User: What surface of the target does this binder cover? The target is a bacterial Fis family transcriptional regulator, possibly just one domain of it, and the binder is a 71-residue minibinder.

Target sequence: MKLEDIATVLCASGNGKSRLHENVMTMVERSLFRIALSRSGNVRSKAAAYLGVNRNTFQKKLIRLGLDGDPKEE

Starting binder: MEEEEELLEKLIEETGDPLVAAAAFLTAALAAAEGGLNYEEAEKLAKKYVKEAKKSPNEVRRKFIKILAES

Modelled complex:
């Protein structure tokens, strides 16, 4: 698959057209956020910085992914 | 669950770029799920997508961040 295929998948994500697509996206997001928290000592502000994501966006996503029970607040 | 997370972690370590790795991993995981690929086939595909994504890492990263914020 070429770079254009990756860009197409990324642009189509979040449309909700496929349950398979949504399930895989959620799995990737949960895995990514767990790794970010682990590498940041479970500190939310550091994990957000690690990913380069806005702190408020990170926090909202963390809640939607069901990962908000353990992480330390900054 | 742990196998997918371990593969993503490996890709992050190899690239040094968590969002590039995640974008490539997502693309490979979708292909694997649709095509019925086993773990080894999915891993090989993910590594191939990492190489392609690294050709335009800033663009890939920007698009993935947008998806994270919108979903």
């Amino acid at each position: 698959m070429k770079l254009e295929d990756i860009a197409t998948v990324l642009c189509a994500s979040g449309n909700g057209k496929s349950r398979l697509h949504e399930n895989v996206m959620t799995m990737v997001e949960r895995s990514l956020f767990r790794i970010a928290l682990s590498r940041s000592g479970n500190v939310r502000s550091k994990a957000a910085a690690y990913l380069g994501v806005n702190r408020n966006t990170f926090q909202k996503k963390l809640i939607r992914l069901g990962l908000d029970g353990d992480p330390k607040e900054e | 669950m742990e196998e997918e997370e371990e593969l993503l972690e490996k890709l992050i370590e190899e690239t040094g770029d968590p969002l590039v790795a995640a974008a490539a991993f997502l693309t490979a995981a979708l292909a694997a799920a649709e095509g019925g690929l086993n773990y080894e086939e999915a891993e090989k595909l993910a590594k191939k997508y990492v190489k392609e994504a690294k050709k335009s890492p800033n663009e890939v990263r920007r698009k993935f961040i947008k998806i994270l914020a919108e979903s």

Advisor: It covers a largely helical, hydrophobic surface that includes the target's Val24, Met25, Met27, Val28, Leu32 and Ile35, bordered by its charged Glu29, Arg34, Arg39 and Lys61. All structures and binding effects here are model predictions, not experimental findings.

User: Take the starting binder as the reference, to be replaced whenever a trial improves on it. Rate isoleucine in place of Phe25 with tyrosine in place of Leu68.

Advisor: Very harmful, most likely. In the reference, binder Phe25 rests on target Met27 and Val28, and binder Leu68 on target Glu29 and Phe33. The variant has no reliable predicted placement, so its contacts are unknown. Losing a broad aromatic face or adding a bulky ring could each spoil the fit. The reference stays.

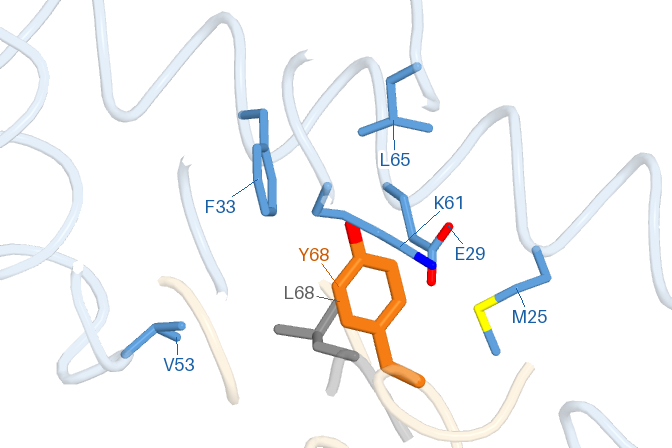
Tyrosine in place of binder Leu68 near target Glu29 and Phe33, with the old side chain gray, the new one orange and target residues blue. Here and below, any dashes link polar atoms that lie close in one sampled model; only those that persist from model to model count as bonds in the text.

User: Does valine in place of Glu4, with leucine in place of Phe64, strengthen binding?

Advisor: No, predicted binding gets weaker, and neither is kept. Binder position 4 still meets target Met27. Binder Phe64 lies against target Leu10 and Leu32, whereas the smaller leucine only grazes the former. Binder Leu19 gains target Leu51, but binder Phe25 loses target Met27 and binder Ile67 loses target Ser13. Thinner packing is a plausible cause.

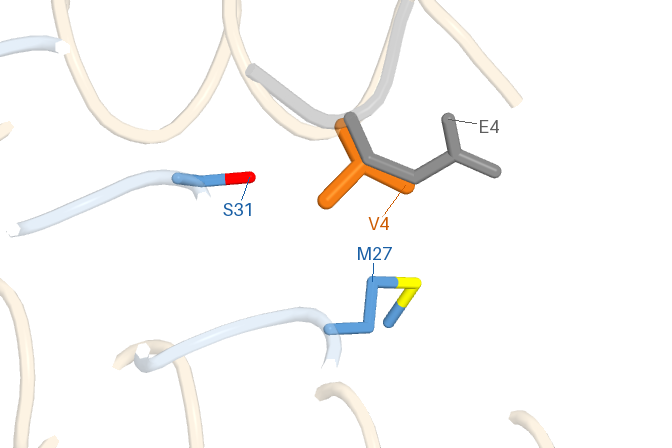
Valine in place of binder Glu4, beside target Met27 and Ser31.

User: Judge the variant with serine in place of Met1, histidine in place of Leu26 and glutamate in place of Lys48: does binding drop?

Advisor: No, it is predicted to climb, and this variant becomes the reference. Binder His26 keeps the leucine's contacts with target Met25 and Val28 but gives up target Val9 and Val24. Binder positions 1 and 48 lose only glancing contacts. These losses don't explain the gain, and no single substitution can take the credit.

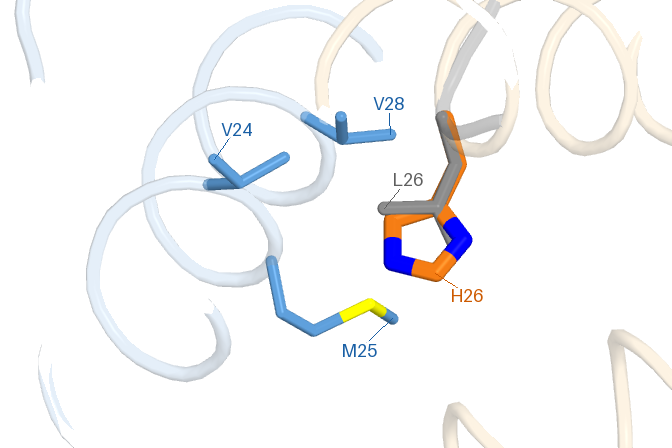
Histidine in place of binder Leu26, with target Val24, Met25 and Val28.

User: Tell me what valine in place of Ile12 and glutamine in place of Glu41 do to affinity.

Advisor: They leave predicted affinity about unchanged, so the reference stands. Binder position 12 trades target Ile35 for target Arg39, while position 41 stays off the interface. Binder Leu19 picks up target Leu51, and binder Glu34 hydrogen-bonds to target His21, perhaps offsetting the lost packing.

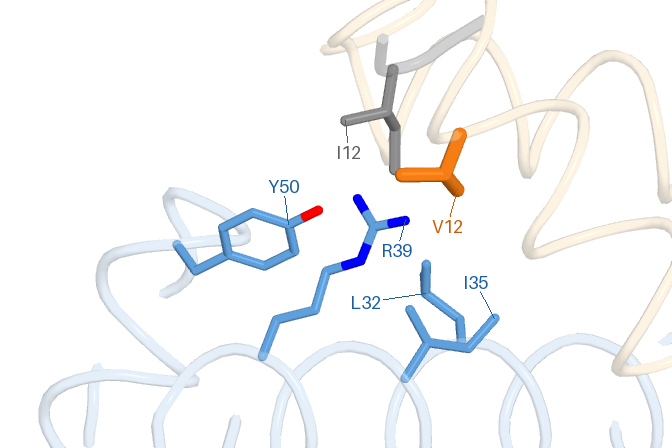
Valine in place of binder Ile12, among target Leu32, Ile35, Arg39 and Tyr50.

User: Estimate whether tyrosine in place of Leu8, tryptophan in place of Glu9 and histidine in place of Ser71 improve, impair or maintain binding.

Advisor: They likely impair it severely, and are dropped. In the reference, binder Leu8 nestles among target Ser31, Leu32 and Ile35, binder Glu9 forms a salt bridge with target Arg39, and binder Ser71 hydrogen-bonds to target Glu29 and Lys61. Large rings may overcrowd these sites, but the variant's placement is too uncertain to tell.

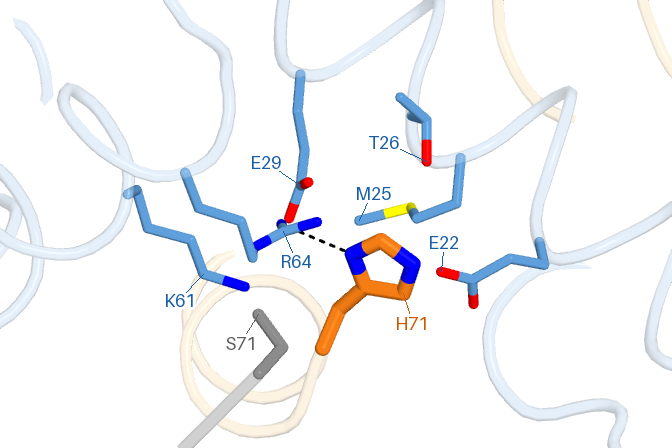
Histidine in place of binder Ser71, near target Glu29, Lys61 and Arg64.

User: How do you rate methionine in place of Glu9, glutamate in place of Ala33 and valine in place of Leu45?

Advisor: Harmful, most likely, so the reference is unchanged. Binder Met9 keeps target Ile35 but cannot form the salt bridge. Binder position 33, formerly a methyl group on target Leu20, now brings a charge against target Leu20 and Val24, which may be costly. Binder position 45 loses its faint contacts, and the whole binder shifts on the target.

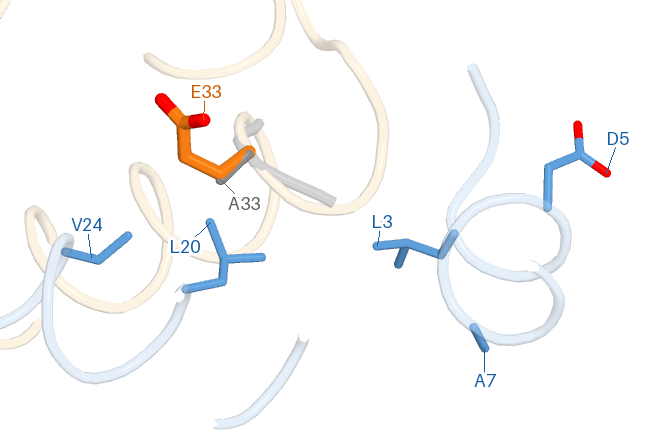
Glutamate in place of binder Ala33, near target Leu20 and Val24.

User: Does arginine in place of Glu5, with leucine in place of Glu43, strengthen binding?

Advisor: No, modelled binding gets far weaker, and both are discarded. Binder Glu5 touches target Ser31 and Ile35 and forms a salt bridge with target Arg34. Arginine still reaches target Arg34 and Ile35, but brings a positive charge where a negative one pairs well. That reversal is the likelier cause, since binder position 43 has no stable target contact, though the trial doesn't separate them.

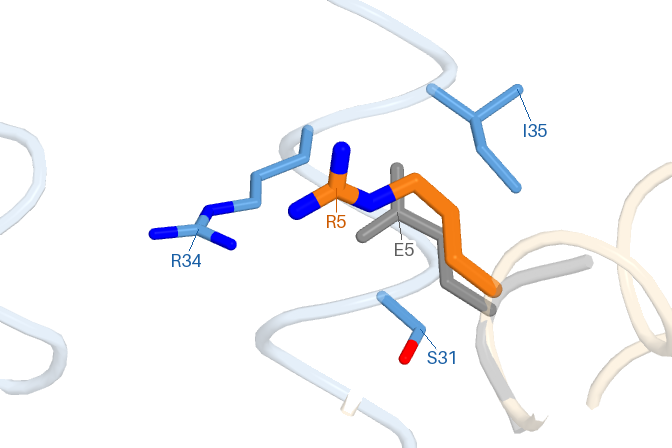
Arginine in place of binder Glu5, with target Ser31, Arg34 and Ile35.

User: Judge arginine in place of Glu9, valine in place of Ala31 and isoleucine in place of Ala42: does binding drop?

Advisor: No, it holds about steady in the prediction, and the reference remains. Binder Arg9 stays on target Ile35, although the salt bridge to target Arg39 gives way to neighbouring like charges. Binder Val31 and Ile42 make no lasting target contact. The charge pair at position 9 therefore seems dispensable in this setting.

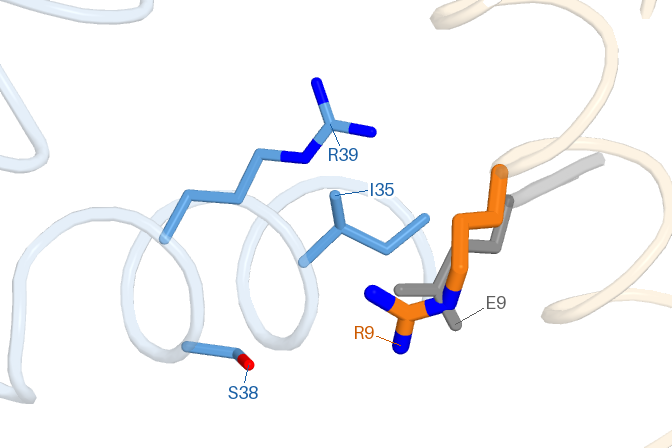
Arginine in place of binder Glu9, with target Ile35, Ser38 and Arg39.

User: What do valine in place of Ala22, arginine in place of Gly36 and lysine in place of Glu41 do to affinity?

Advisor: They lower predicted affinity sharply, and none is kept. Binder Ala22 sits against target Leu32 in the reference, while the other two positions lie off the interface. No trustworthy bound arrangement emerges for the variant. A branched valine may not fit, or losing a loop glycine may strain the binder's fold.

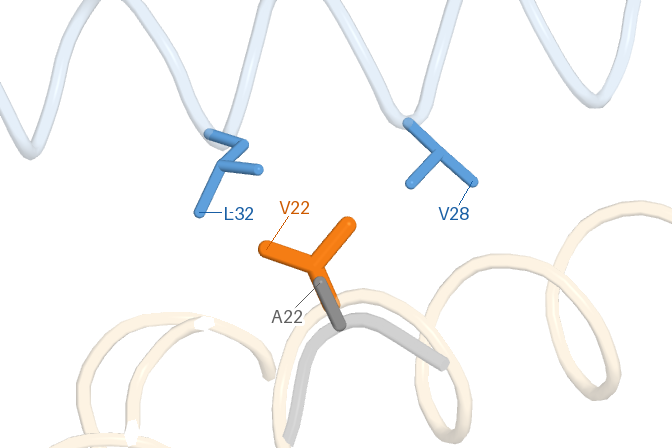
Valine in place of binder Ala22, beside target Val28 and Leu32.

User: Estimate the effect on binding of asparagine in place of Glu4 and leucine in place of Ile67.

Advisor: They likely improve it, and both enter the reference. Binder position 4 lies on target Met27 before and after, as binder position 67 does on target Met25. A neutral amide and a differently branched hydrophobe might suit these methionines better, but the unchanged partners leave the reason open.

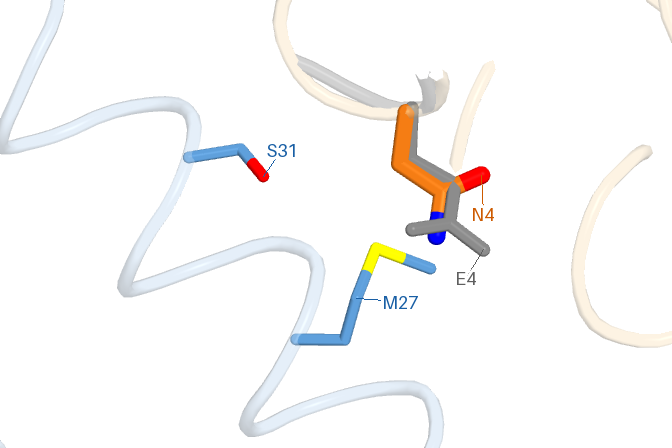
Asparagine in place of binder Glu4, beside target Met27 and Ser31.

User: Rate serine in place of Thr27, isoleucine in place of Leu30 and glycine in place of Asn38.

Advisor: Neutral, most likely, so they aren't adopted. Binder Ile30 covers target His21 and Val24 as the leucine does. Binder Ser27 brushes target Ile6, like the threonine, and also target Val9 and Leu10. Binder position 38 stays clear, and binder Glu52 gains target Leu3. The main packing appears preserved.

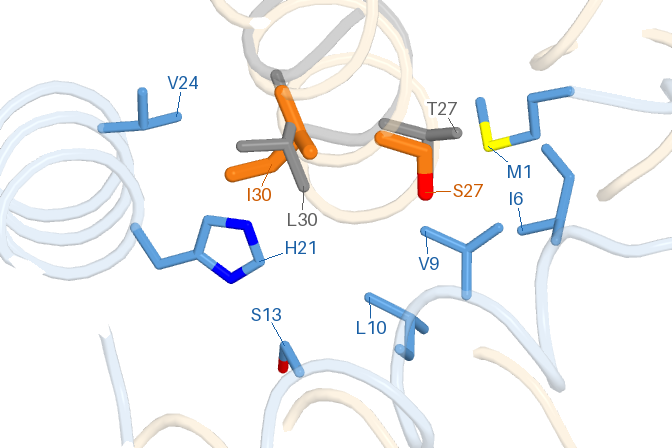
Isoleucine in place of binder Leu30 and serine in place of binder Thr27, near target Ile6, His21 and Val24.

User: Do lysine in place of Glu34, glutamine in place of Glu48 and leucine in place of Phe64 strengthen binding?

Advisor: No, computed binding gets weaker, and the reference holds. Binder position 34 keeps target Leu20, and position 48 remains out of contact. In this reference, binder Phe64 leans on target Met25, which leucine hardly reaches. Binder Leu68 also loses that methionine, though binder Leu30 gains target Leu20. Both trials with leucine at 64 fare worse, suggesting that the ring matters, but neither isolates it.

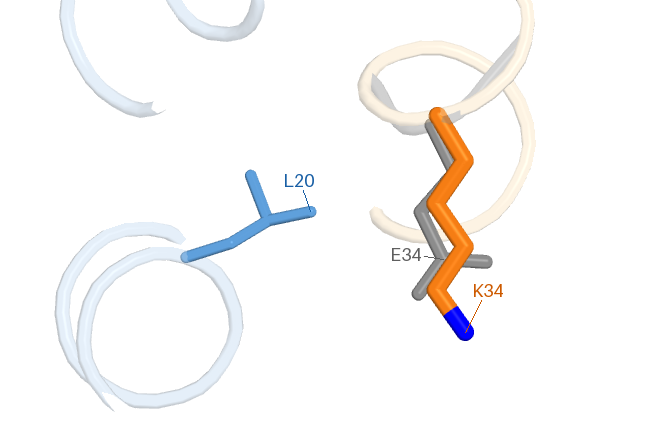
Lysine in place of binder Glu34, beside target Leu20.

User: Judge aspartate in place of Glu13 with serine in place of Thr27: does binding drop?

Advisor: No, it is expected to hold steady, and the reference is retained. Binder Asp13, though shorter, preserves the salt bridge to target Arg39, against which binder Glu9 now also rests. Binder position 27 still only skims target Ile6. Both substitutions keep the original chemistry, which may be why little changes.

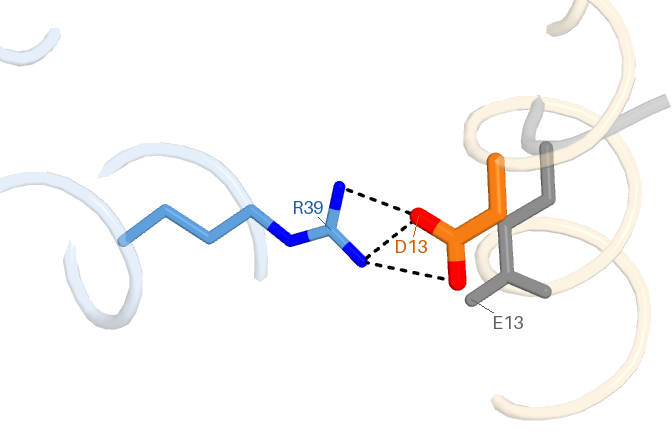
Aspartate in place of binder Glu13, beside target Arg39.

User: Tell me what tryptophan in place of Asn4, isoleucine in place of Leu8 and tryptophan in place of Tyr49 do to affinity.

Advisor: They lower modelled affinity greatly, and are set aside. Binder Trp4 reaches beyond target Met27 to target Leu3 and Ile6, while binder Ile8 loses target Ser31 and Leu32, keeping only target Ile35. Binder position 49 has no stable contact either way. The binder shifts, its Glu5 and Ile12 leave target Ile35, and its Glu9 loses the salt bridge. The combination seems to unseat the first helix.

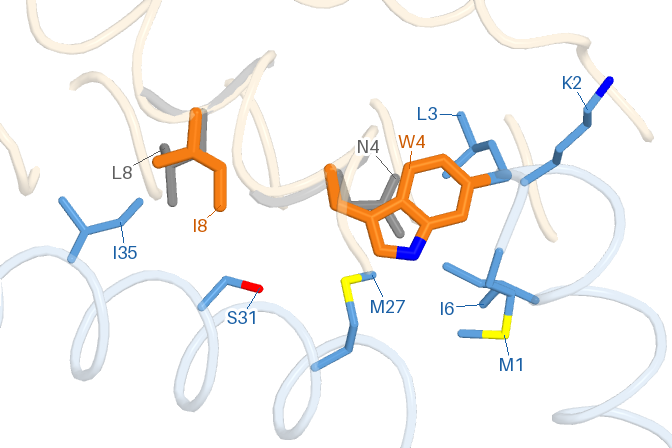
Tryptophan in place of binder Asn4 and isoleucine in place of binder Leu8, near target Leu3, Ile6, Met27, Ser31 and Ile35.

User: Estimate whether tyrosine in place of Ser1 and tyrosine in place of Ala22 improve, impair or maintain binding.

Advisor: They likely impair it badly, so neither carries forward. In the reference, binder Ser1 only grazes target Met27, while binder Ala22 meets target Leu32. The variant cannot be placed with confidence. As with valine at 22, a lack of room is a reasonable inference, although both trials include other substitutions.

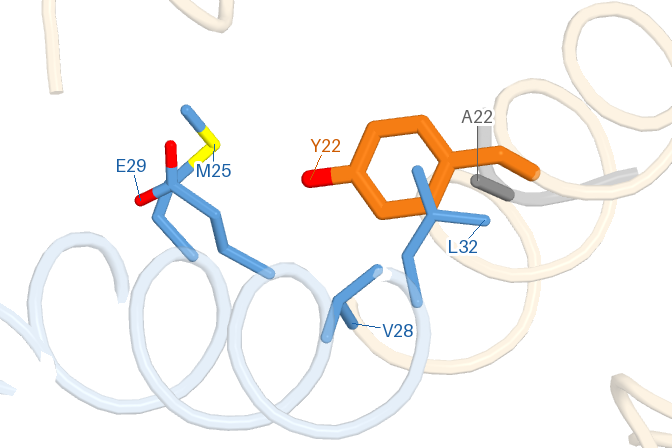
Tyrosine in place of binder Ala22, with target Met25, Val28, Glu29 and Leu32.

User: Rate methionine in place of Ile12 with aspartate in place of Glu34.

Advisor: Very harmful, most likely, and the reference stays. Binder Met12 keeps target Ile35 and adds target Leu32 and Tyr50. However, the shorter binder Asp34 nearly loses target Leu20, and binder Glu5 comes off target Ile35. The methionine's extra reach may disturb nearby packing, but the contacts don't account for so large a loss.

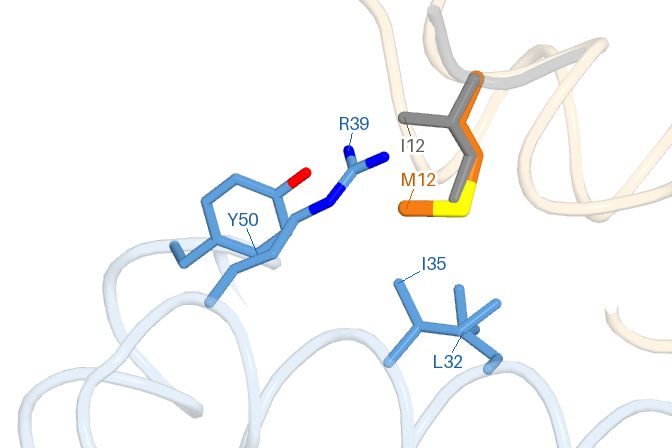
Methionine in place of binder Ile12, among target Leu32, Ile35, Arg39 and Tyr50.

User: Which design is best overall, and what does this target want from a binder?

Advisor: The best predicted binder has serine in place of Met1, asparagine in place of Glu4, histidine in place of Leu26, glutamate in place of Lys48 and leucine in place of Ile67. Its interface is modelled with confidence.

Final binder: SEENEELLEKLIEETGDPLVAAAAFHTAALAAAEGGLNYEEAEKLAKEYVKEAKKSPNEVRRKFIKLLAES

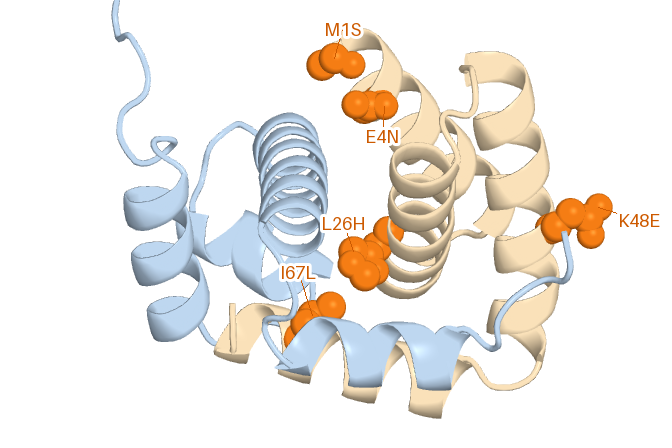
The whole final complex, with the target pale blue, the binder pale orange and side chains that differ from the start as orange spheres.

The predictions favor closely fitted, mostly hydrophobic packing, though every trial combines substitutions, so preferences at single positions are inferred. Binder Leu8 and Ile12 supply branched aliphatic chains around target Ile35, and a small binder Ala22 faces target Leu32. The rings of binder Phe25 and His26 meet target Val28, while binder Phe64, Leu67 and Leu68 gather on target Met25. Either leucine or isoleucine at binder position 30 serves target His21 and Val24.

Around that core, they favor polar residues: binder Asn4 on target Met27, Glu5 near target Arg34, an acid at position 13 for target Arg39, and Ser71 hydrogen-bonding to target Glu29 and Lys61. Charge at binder position 9 looks more flexible.

On the binder, the predictions argue against enlarging position 22, shrinking position 64, putting positive charge at 5 or negative charge at 33, and crowding the first helix with large aromatics. A side chain that touches more of the target does not necessarily improve predicted binding.